# Editing a minibinder against a demethoxyubiquinone hydroxylase family protein

The target was a demethoxyubiquinone hydroxylase family protein from Xanthomonadales, possibly one domain of it.

Target sequence: MGECTRAPSVTDLGSRILKVNHAGEHGAISIYSGQIALARFTAPDLIHELAEFRRHEQRHRAIFGTELQRRGQRRCRSYWLCGLGGFLLGMLTGLLGRNAIAATTVAVESVVLRHLEQQLAALRGADPAAATAISAIISDEQRHHDRSATHLQAGRFWPRVLSPVVSASTEAVIWLGMRL

The starting design was a 70-residue minibinder: MSEEEKESSLAKRMLDSIKENYKEKLVEDIKYEIAYHLYFATKRGDNSPEAVAEFKLDLAIYIILYLALD

In silico complex, binder last:
Amino acid sequence: MGECTRAPSVTDLGSRILKVNHAGEHGAISIYSGQIALARFTAPDLIHELAEFRRHEQRHRAIFGTELQRRGQRRCRSYWLCGLGGFLLGMLTGLLGRNAIAATTVAVESVVLRHLEQQLAALRGADPAAATAISAIISDEQRHHDRSATHLQAGRFWPRVLSPVVSASTEAVIWLGMRL
Amino acid sequence: MSEEEKESSLAKRMLDSIKENYKEKLVEDIKYEIAYHLYFATKRGDNSPEAVAEFKLDLAIYIILYLALD
């Protein structure tokens, strides 16, 4: 048995990861946009933070997009559905209020951070450009997770119920993106 | 204002906010999409029928979604 990875085969993996992450950032932008639309009425003090997080995700989308462009790669085929689905999730969670908004961000970022660390470990040394792009965004995603977690209250219904649903949905989207 | 009028006004304001934010998102997405396509057309010289068709489809989707909210 050879080593776990070889440079030529890992290059295809790096491109797939970039496509999935790029579409995921588009989805994240859309979630925040939907949340902002309703948080004006349910949690107006969060609007500035949501807009800040959305700007970070727009930059992340550009980072992954620039590397895809450099490789001559087109974006993931499901890009539009991620945008629409993200906006719908954002509207629903924004309508449900502060705890639902925070629980959604914590759930999404927890899944995303786990996958980013796995991706970085798989690509380091074998696809340095993709690893660099992933490394550039990890601290922002950690910050989004940690700041949103400070808004949660222990034992609340929405974190307990919403978190597993959002986490499973995020995992499913990533799983499908890696295969399509 | 009666409670019924207040609820109708709130629902209308929420609906207007949803429409406004989605249209704003679509405009930003269209800008990003144009820049993405222009990179391939100018820096990589990719003006193949497949590339042009993909761009036209993406724009058509955005235009249809935008007009549906008017």

The site was mostly helical. It ran from the target's nonpolar Leu38, Phe41, Phe87, Met91 and Leu95, past His22 and Trp80, to a loop bearing Arg74 and Arg75. The binder lay along it mainly through its first helix.

Every structure and binding effect here was computed, and none was measured. Each design was compared with its parent, the best design up to that point.

## D58R

Asp58, in the binder's second helix, formed a salt bridge with the target's Arg75 and both hydrogen-bonded to and packed against Trp80. With arginine there, predicted affinity rose, and this design became the parent.

Arg58 still lay against Trp80, and binder Tyr36 gained a backbone hydrogen bond to the target's Gln69. Arginine can stack well on aromatic rings, but here it also put like charge near Arg75, so the contacts do not readily explain the gain.

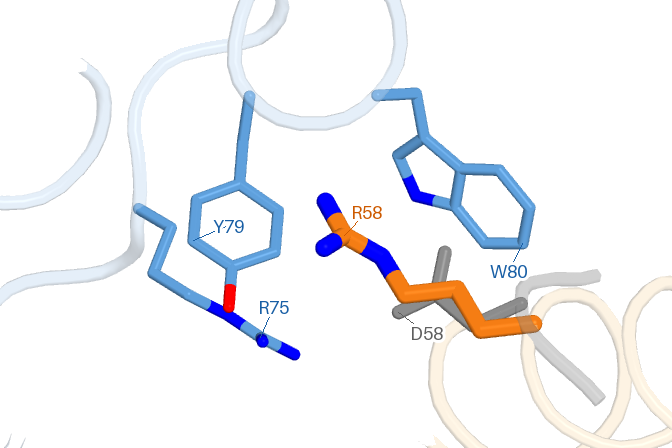
D58R, with the old side chain in gray, the new one in orange, and target Arg75, Tyr79 and Trp80 in blue. Here and below, any dashes link polar atoms that lie close in one sampled model; the discussion ignores those that don't recur across predictions.

## Y32F

The binder's Tyr32, in the first helix, lay against target His22 and Arg61, hydrogen-bonding to His22 and the Arg61 backbone. Phenylalanine made a poorer predicted binder.

The ring still touched His22, but the hydrogen bonds were gone. Since phenylalanine lacks only the hydroxyl, that group probably helped anchor the helix.

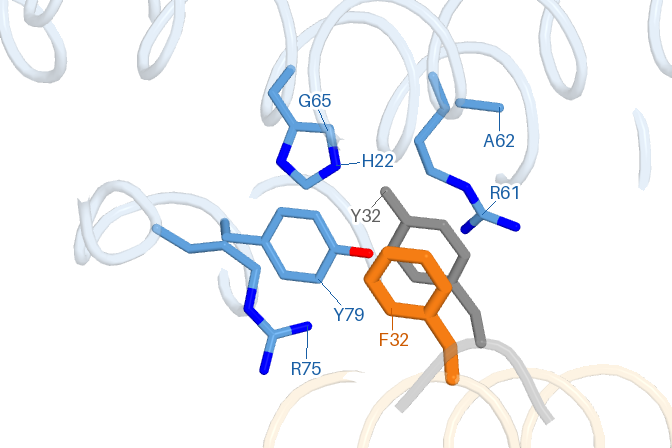
Y32F with target His22, Arg61, Tyr79 and their neighbors.

## M14Y

Early in the same helix, binder Met14 nestled among the target's Leu38, Phe41 and Leu95. Tyrosine was predicted to destabilize the complex.

Tyr14 reached only Phe41, which binder Leu10 no longer touched. Flexible methionine likely fitted this nonpolar patch better than a rigid ring.

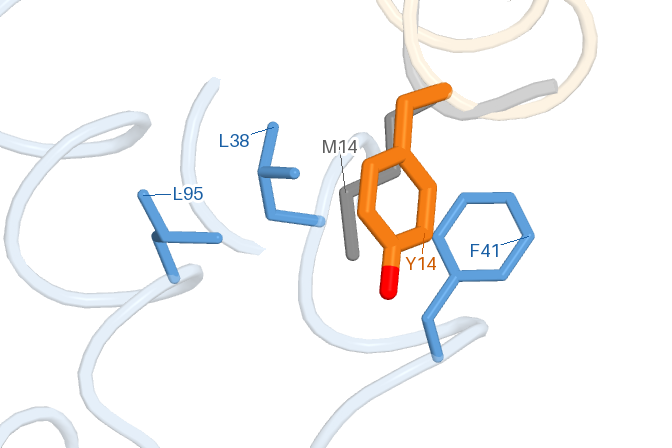
M14Y with target Leu38, Phe41 and Leu95.

## E33Q

Glu33, midway along the binder's first helix, paired with the charge of target Arg75. Predicted affinity held steady with glutamine, and the parent was retained.

Gln33 hydrogen-bonded to Arg75 and lay against it and the target's Tyr79. These neutral contacts, with shifts elsewhere, may have offset the lost salt bridge.

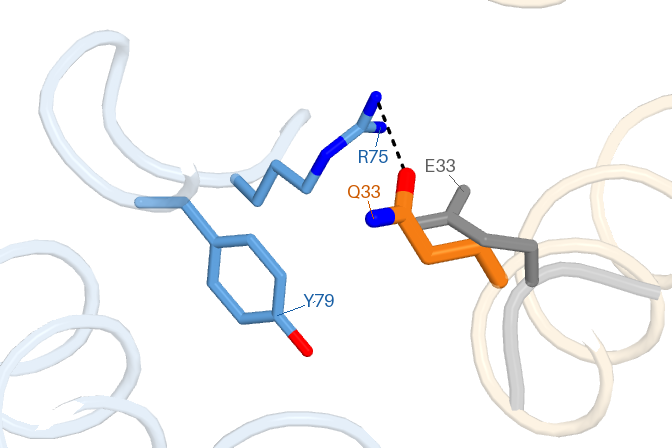
E33Q with target Arg75 and Tyr79.

## Y39Q

The binder's Tyr39, late in the first helix, rested on target Gln69. Glutamine was predicted to be harmless but brought no gain.

It kept the same contact, suggesting that an aromatic ring was unnecessary here.

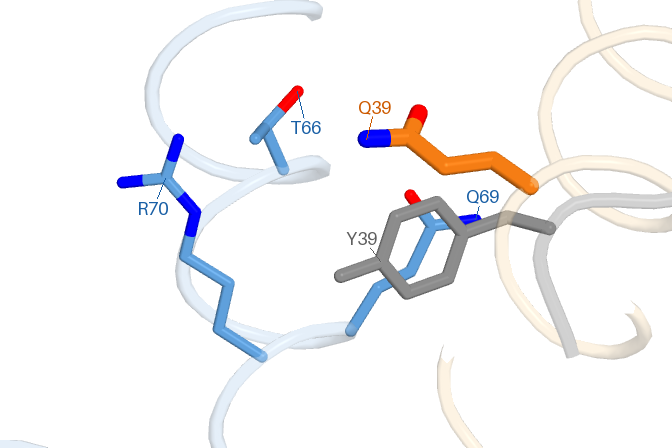
Y39Q with target Thr66, Gln69 and Arg70.

## Y62L

In the binder's second helix, Tyr62 leaned on the target's Trp80. Leucine left predicted affinity essentially unchanged.

Leu62 only grazed Trp80, so the original ring contact probably contributed little.

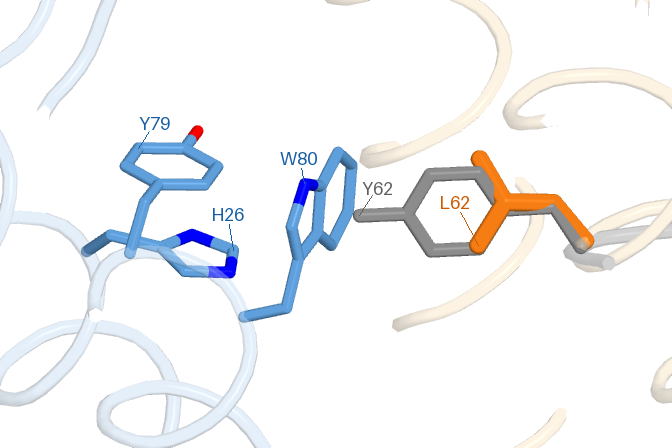
Y62L with target His26, Tyr79 and Trp80.

## E24D

Binder Glu24, in the first helix, had no lasting contact with the target. Shortening it to aspartate was predicted to be neutral.

Asp24 found no steady partner either, as expected for a position outside the interface.

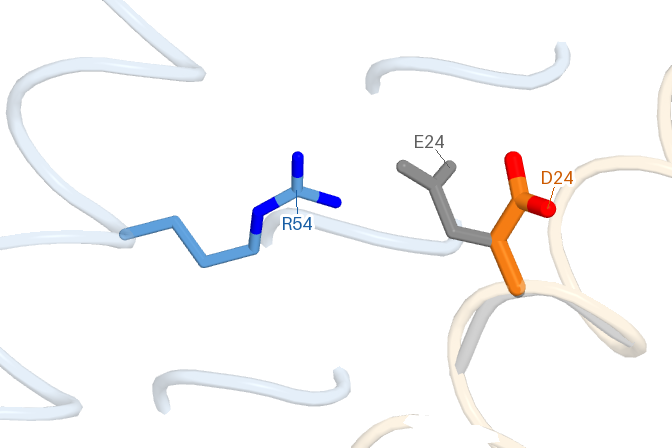
E24D with target Arg54.

## I18S

The binder's Ile18, one turn beyond Met14, packed against target Leu38 and Met91. With serine, predicted affinity fell sharply.

Ser18 merely brushed the target's Ala37, Leu38, Phe87 and Met91, and distant hydrogen bonds from binder Tyr32 and Tyr36 disappeared. A small polar side chain probably left the patch underfilled, loosening the helix.

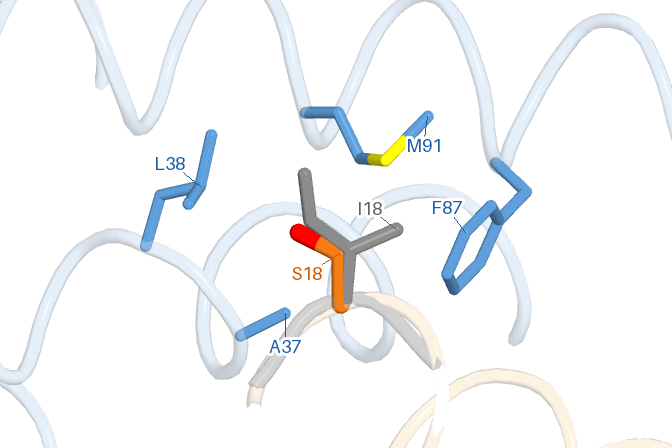
I18S with target Ala37, Leu38, Phe87 and Met91.

## Y36E

Tyr36, in the binder's first helix, lay against target Gln69 and Arg75, with a backbone hydrogen bond to Gln69. Glutamate gave a better predicted binder, and the new parent carried D58R+Y36E.

Glu36 formed salt bridges with the target's Arg74 and Arg75, so complementing this positive loop was the likely benefit. Contacts also shifted further back, where binder Glu28 replaced Asp29 as the partner of target Arg61.

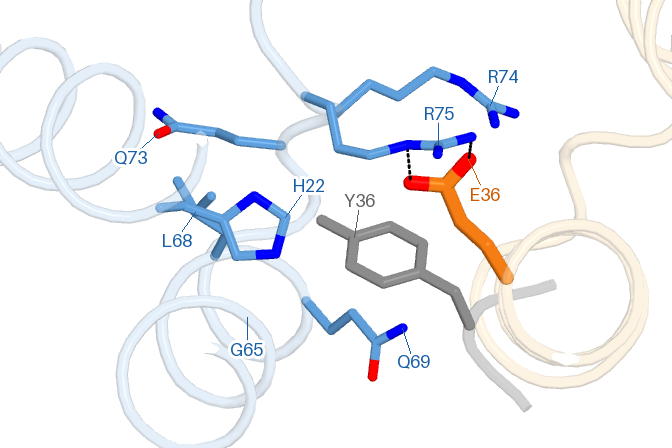
Y36E with target Gln69, Arg74, Arg75 and surrounding residues.

## E33K

In the new parent, binder Glu33 bridged to target Arg75 and hydrogen-bonded to Trp80. Lysine was predicted to be very harmful.

No reliable bound arrangement emerged, so its contacts could not be read. Repulsion is a plausible cause, since lysine would add positive charge near both the target's Arg75 and the binder's own Arg58.

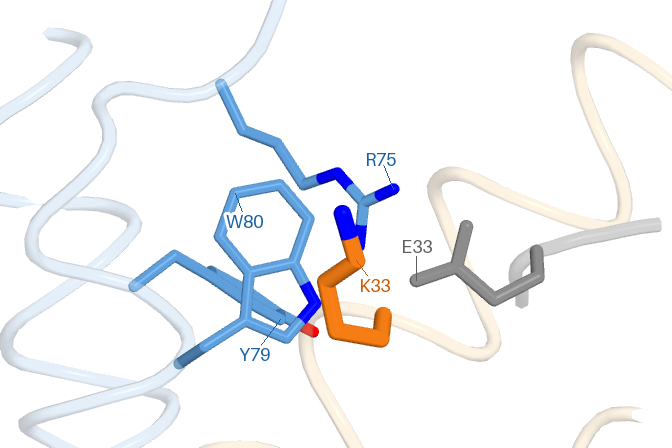
E33K laid onto the parent's pose, with target Arg75, Tyr79 and Trp80.

## R13Q

Near the start of the binder's first helix, Arg13 lay against target Phe41. Glutamine was predicted neither to stabilize nor to destabilize the complex.

Gln13 preserved the contact, which suggests that it did not depend on charge.

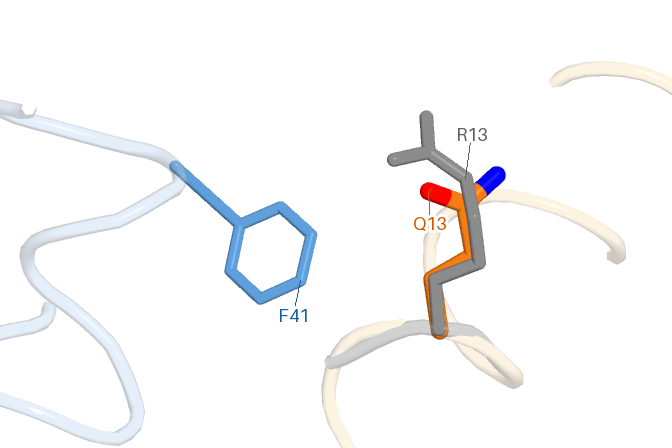
R13Q with target Phe41.

## R13K

The same binder arginine, still resting on target Phe41, was next changed to lysine. The result was an equivalent predicted binder.

Lys13 also touched Phe41. The methylene groups common to arginine, glutamine and lysine may have been all this contact needed.

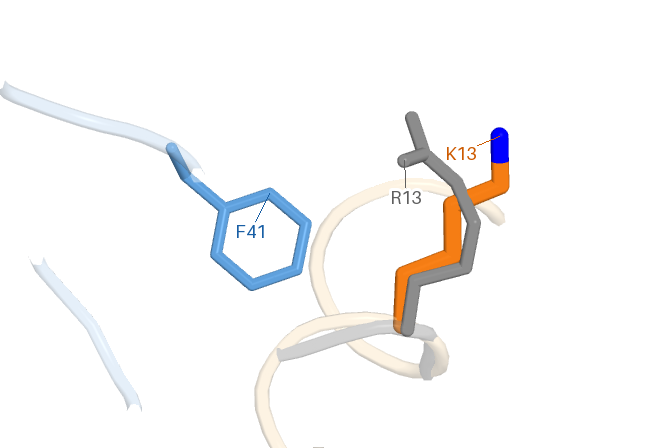
R13K with target Phe41.

## E36D

The binder's Glu36 formed salt bridges with target Arg74 and Arg75. Aspartate made no appreciable difference to predicted affinity, so glutamate stayed.

The shorter acid lost Arg74 but kept Arg75 and hydrogen-bonded to the target's Gln69. Negative charge seemed to matter more here than exact reach.

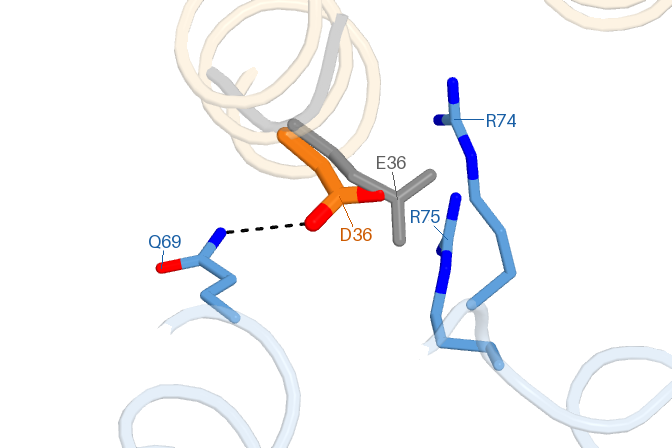
E36D with target Gln69, Arg74 and Arg75.

## K25E

Binder Lys25, in the first helix, stretched across the target's Ser30, Gly83 and Phe87. Reversing its charge was predicted to be harmless, though not helpful.

Glu25 kept Phe87, hydrogen-bonded to target Ser33 and formed a salt bridge with target Arg54. With different partners within reach, this position apparently accepted either charge.

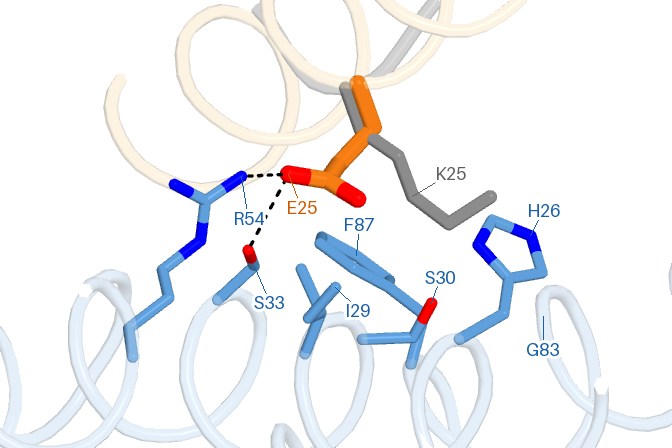
K25E with target Ser30, Ser33, Arg54, Phe87 and nearby residues.

## E33A

Binder Glu33, still paired with target Arg75 and hydrogen-bonded to Trp80, was trimmed to alanine. Predicted affinity stayed about level, and the parent was kept.

Ala33 settled against Trp80, as did binder Asp29 and Tyr32, perhaps compensating. Since glutamine and alanine were both tolerated, lysine's predicted penalty probably came from what it introduced rather than from the missing salt bridge.

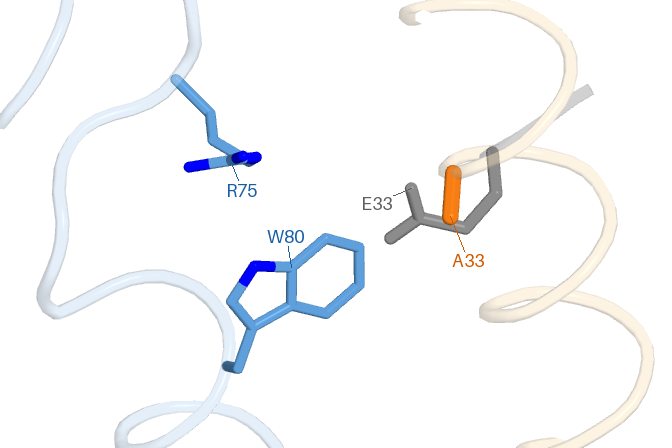
E33A with target Arg75 and Trp80.

## The best design

The best design was D58R+Y36E. It was a far better predicted binder than the starting design, and its interface was modelled with confidence.

Final sequence: MSEEEKESSLAKRMLDSIKENYKEKLVEDIKYEIAEHLYFATKRGDNSPEAVAEFKLRLAIYIILYLALD

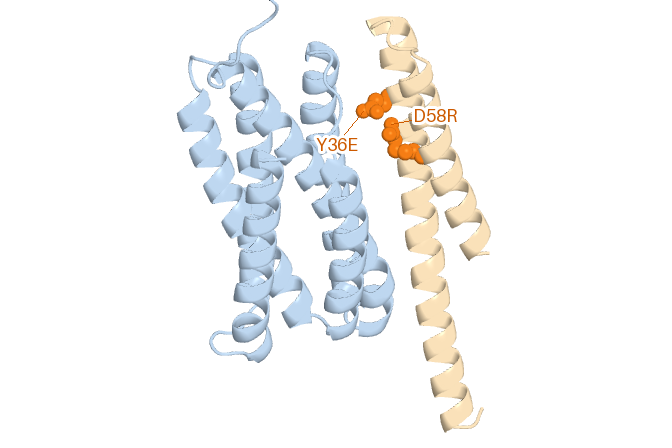
The final complex, with the target in pale blue, the binder in pale orange and the changed side chains as orange spheres.

## What this target wants from a binder

At the target's nonpolar patch around Leu38, Met91 and Leu95, the predictions favored well-fitting aliphatic side chains: methionine at binder position 14 and isoleucine at 18. Further along, they favored tyrosine at 32, able to hydrogen-bond to target His22, and an acid of either length at 36, facing Arg75 and its loop. Arginine was preferred to aspartate at binder position 58, beside target Trp80, for reasons that remained unclear.

Binder positions 13, 24, 25, 39 and 62 tolerated the replacements tried, and 33 accepted neutral residues. The predictions argued against a tyrosine ring at 14 and against removing the hydroxyl at 32, and most strongly against small, polar serine at 18 and positively charged lysine at 33.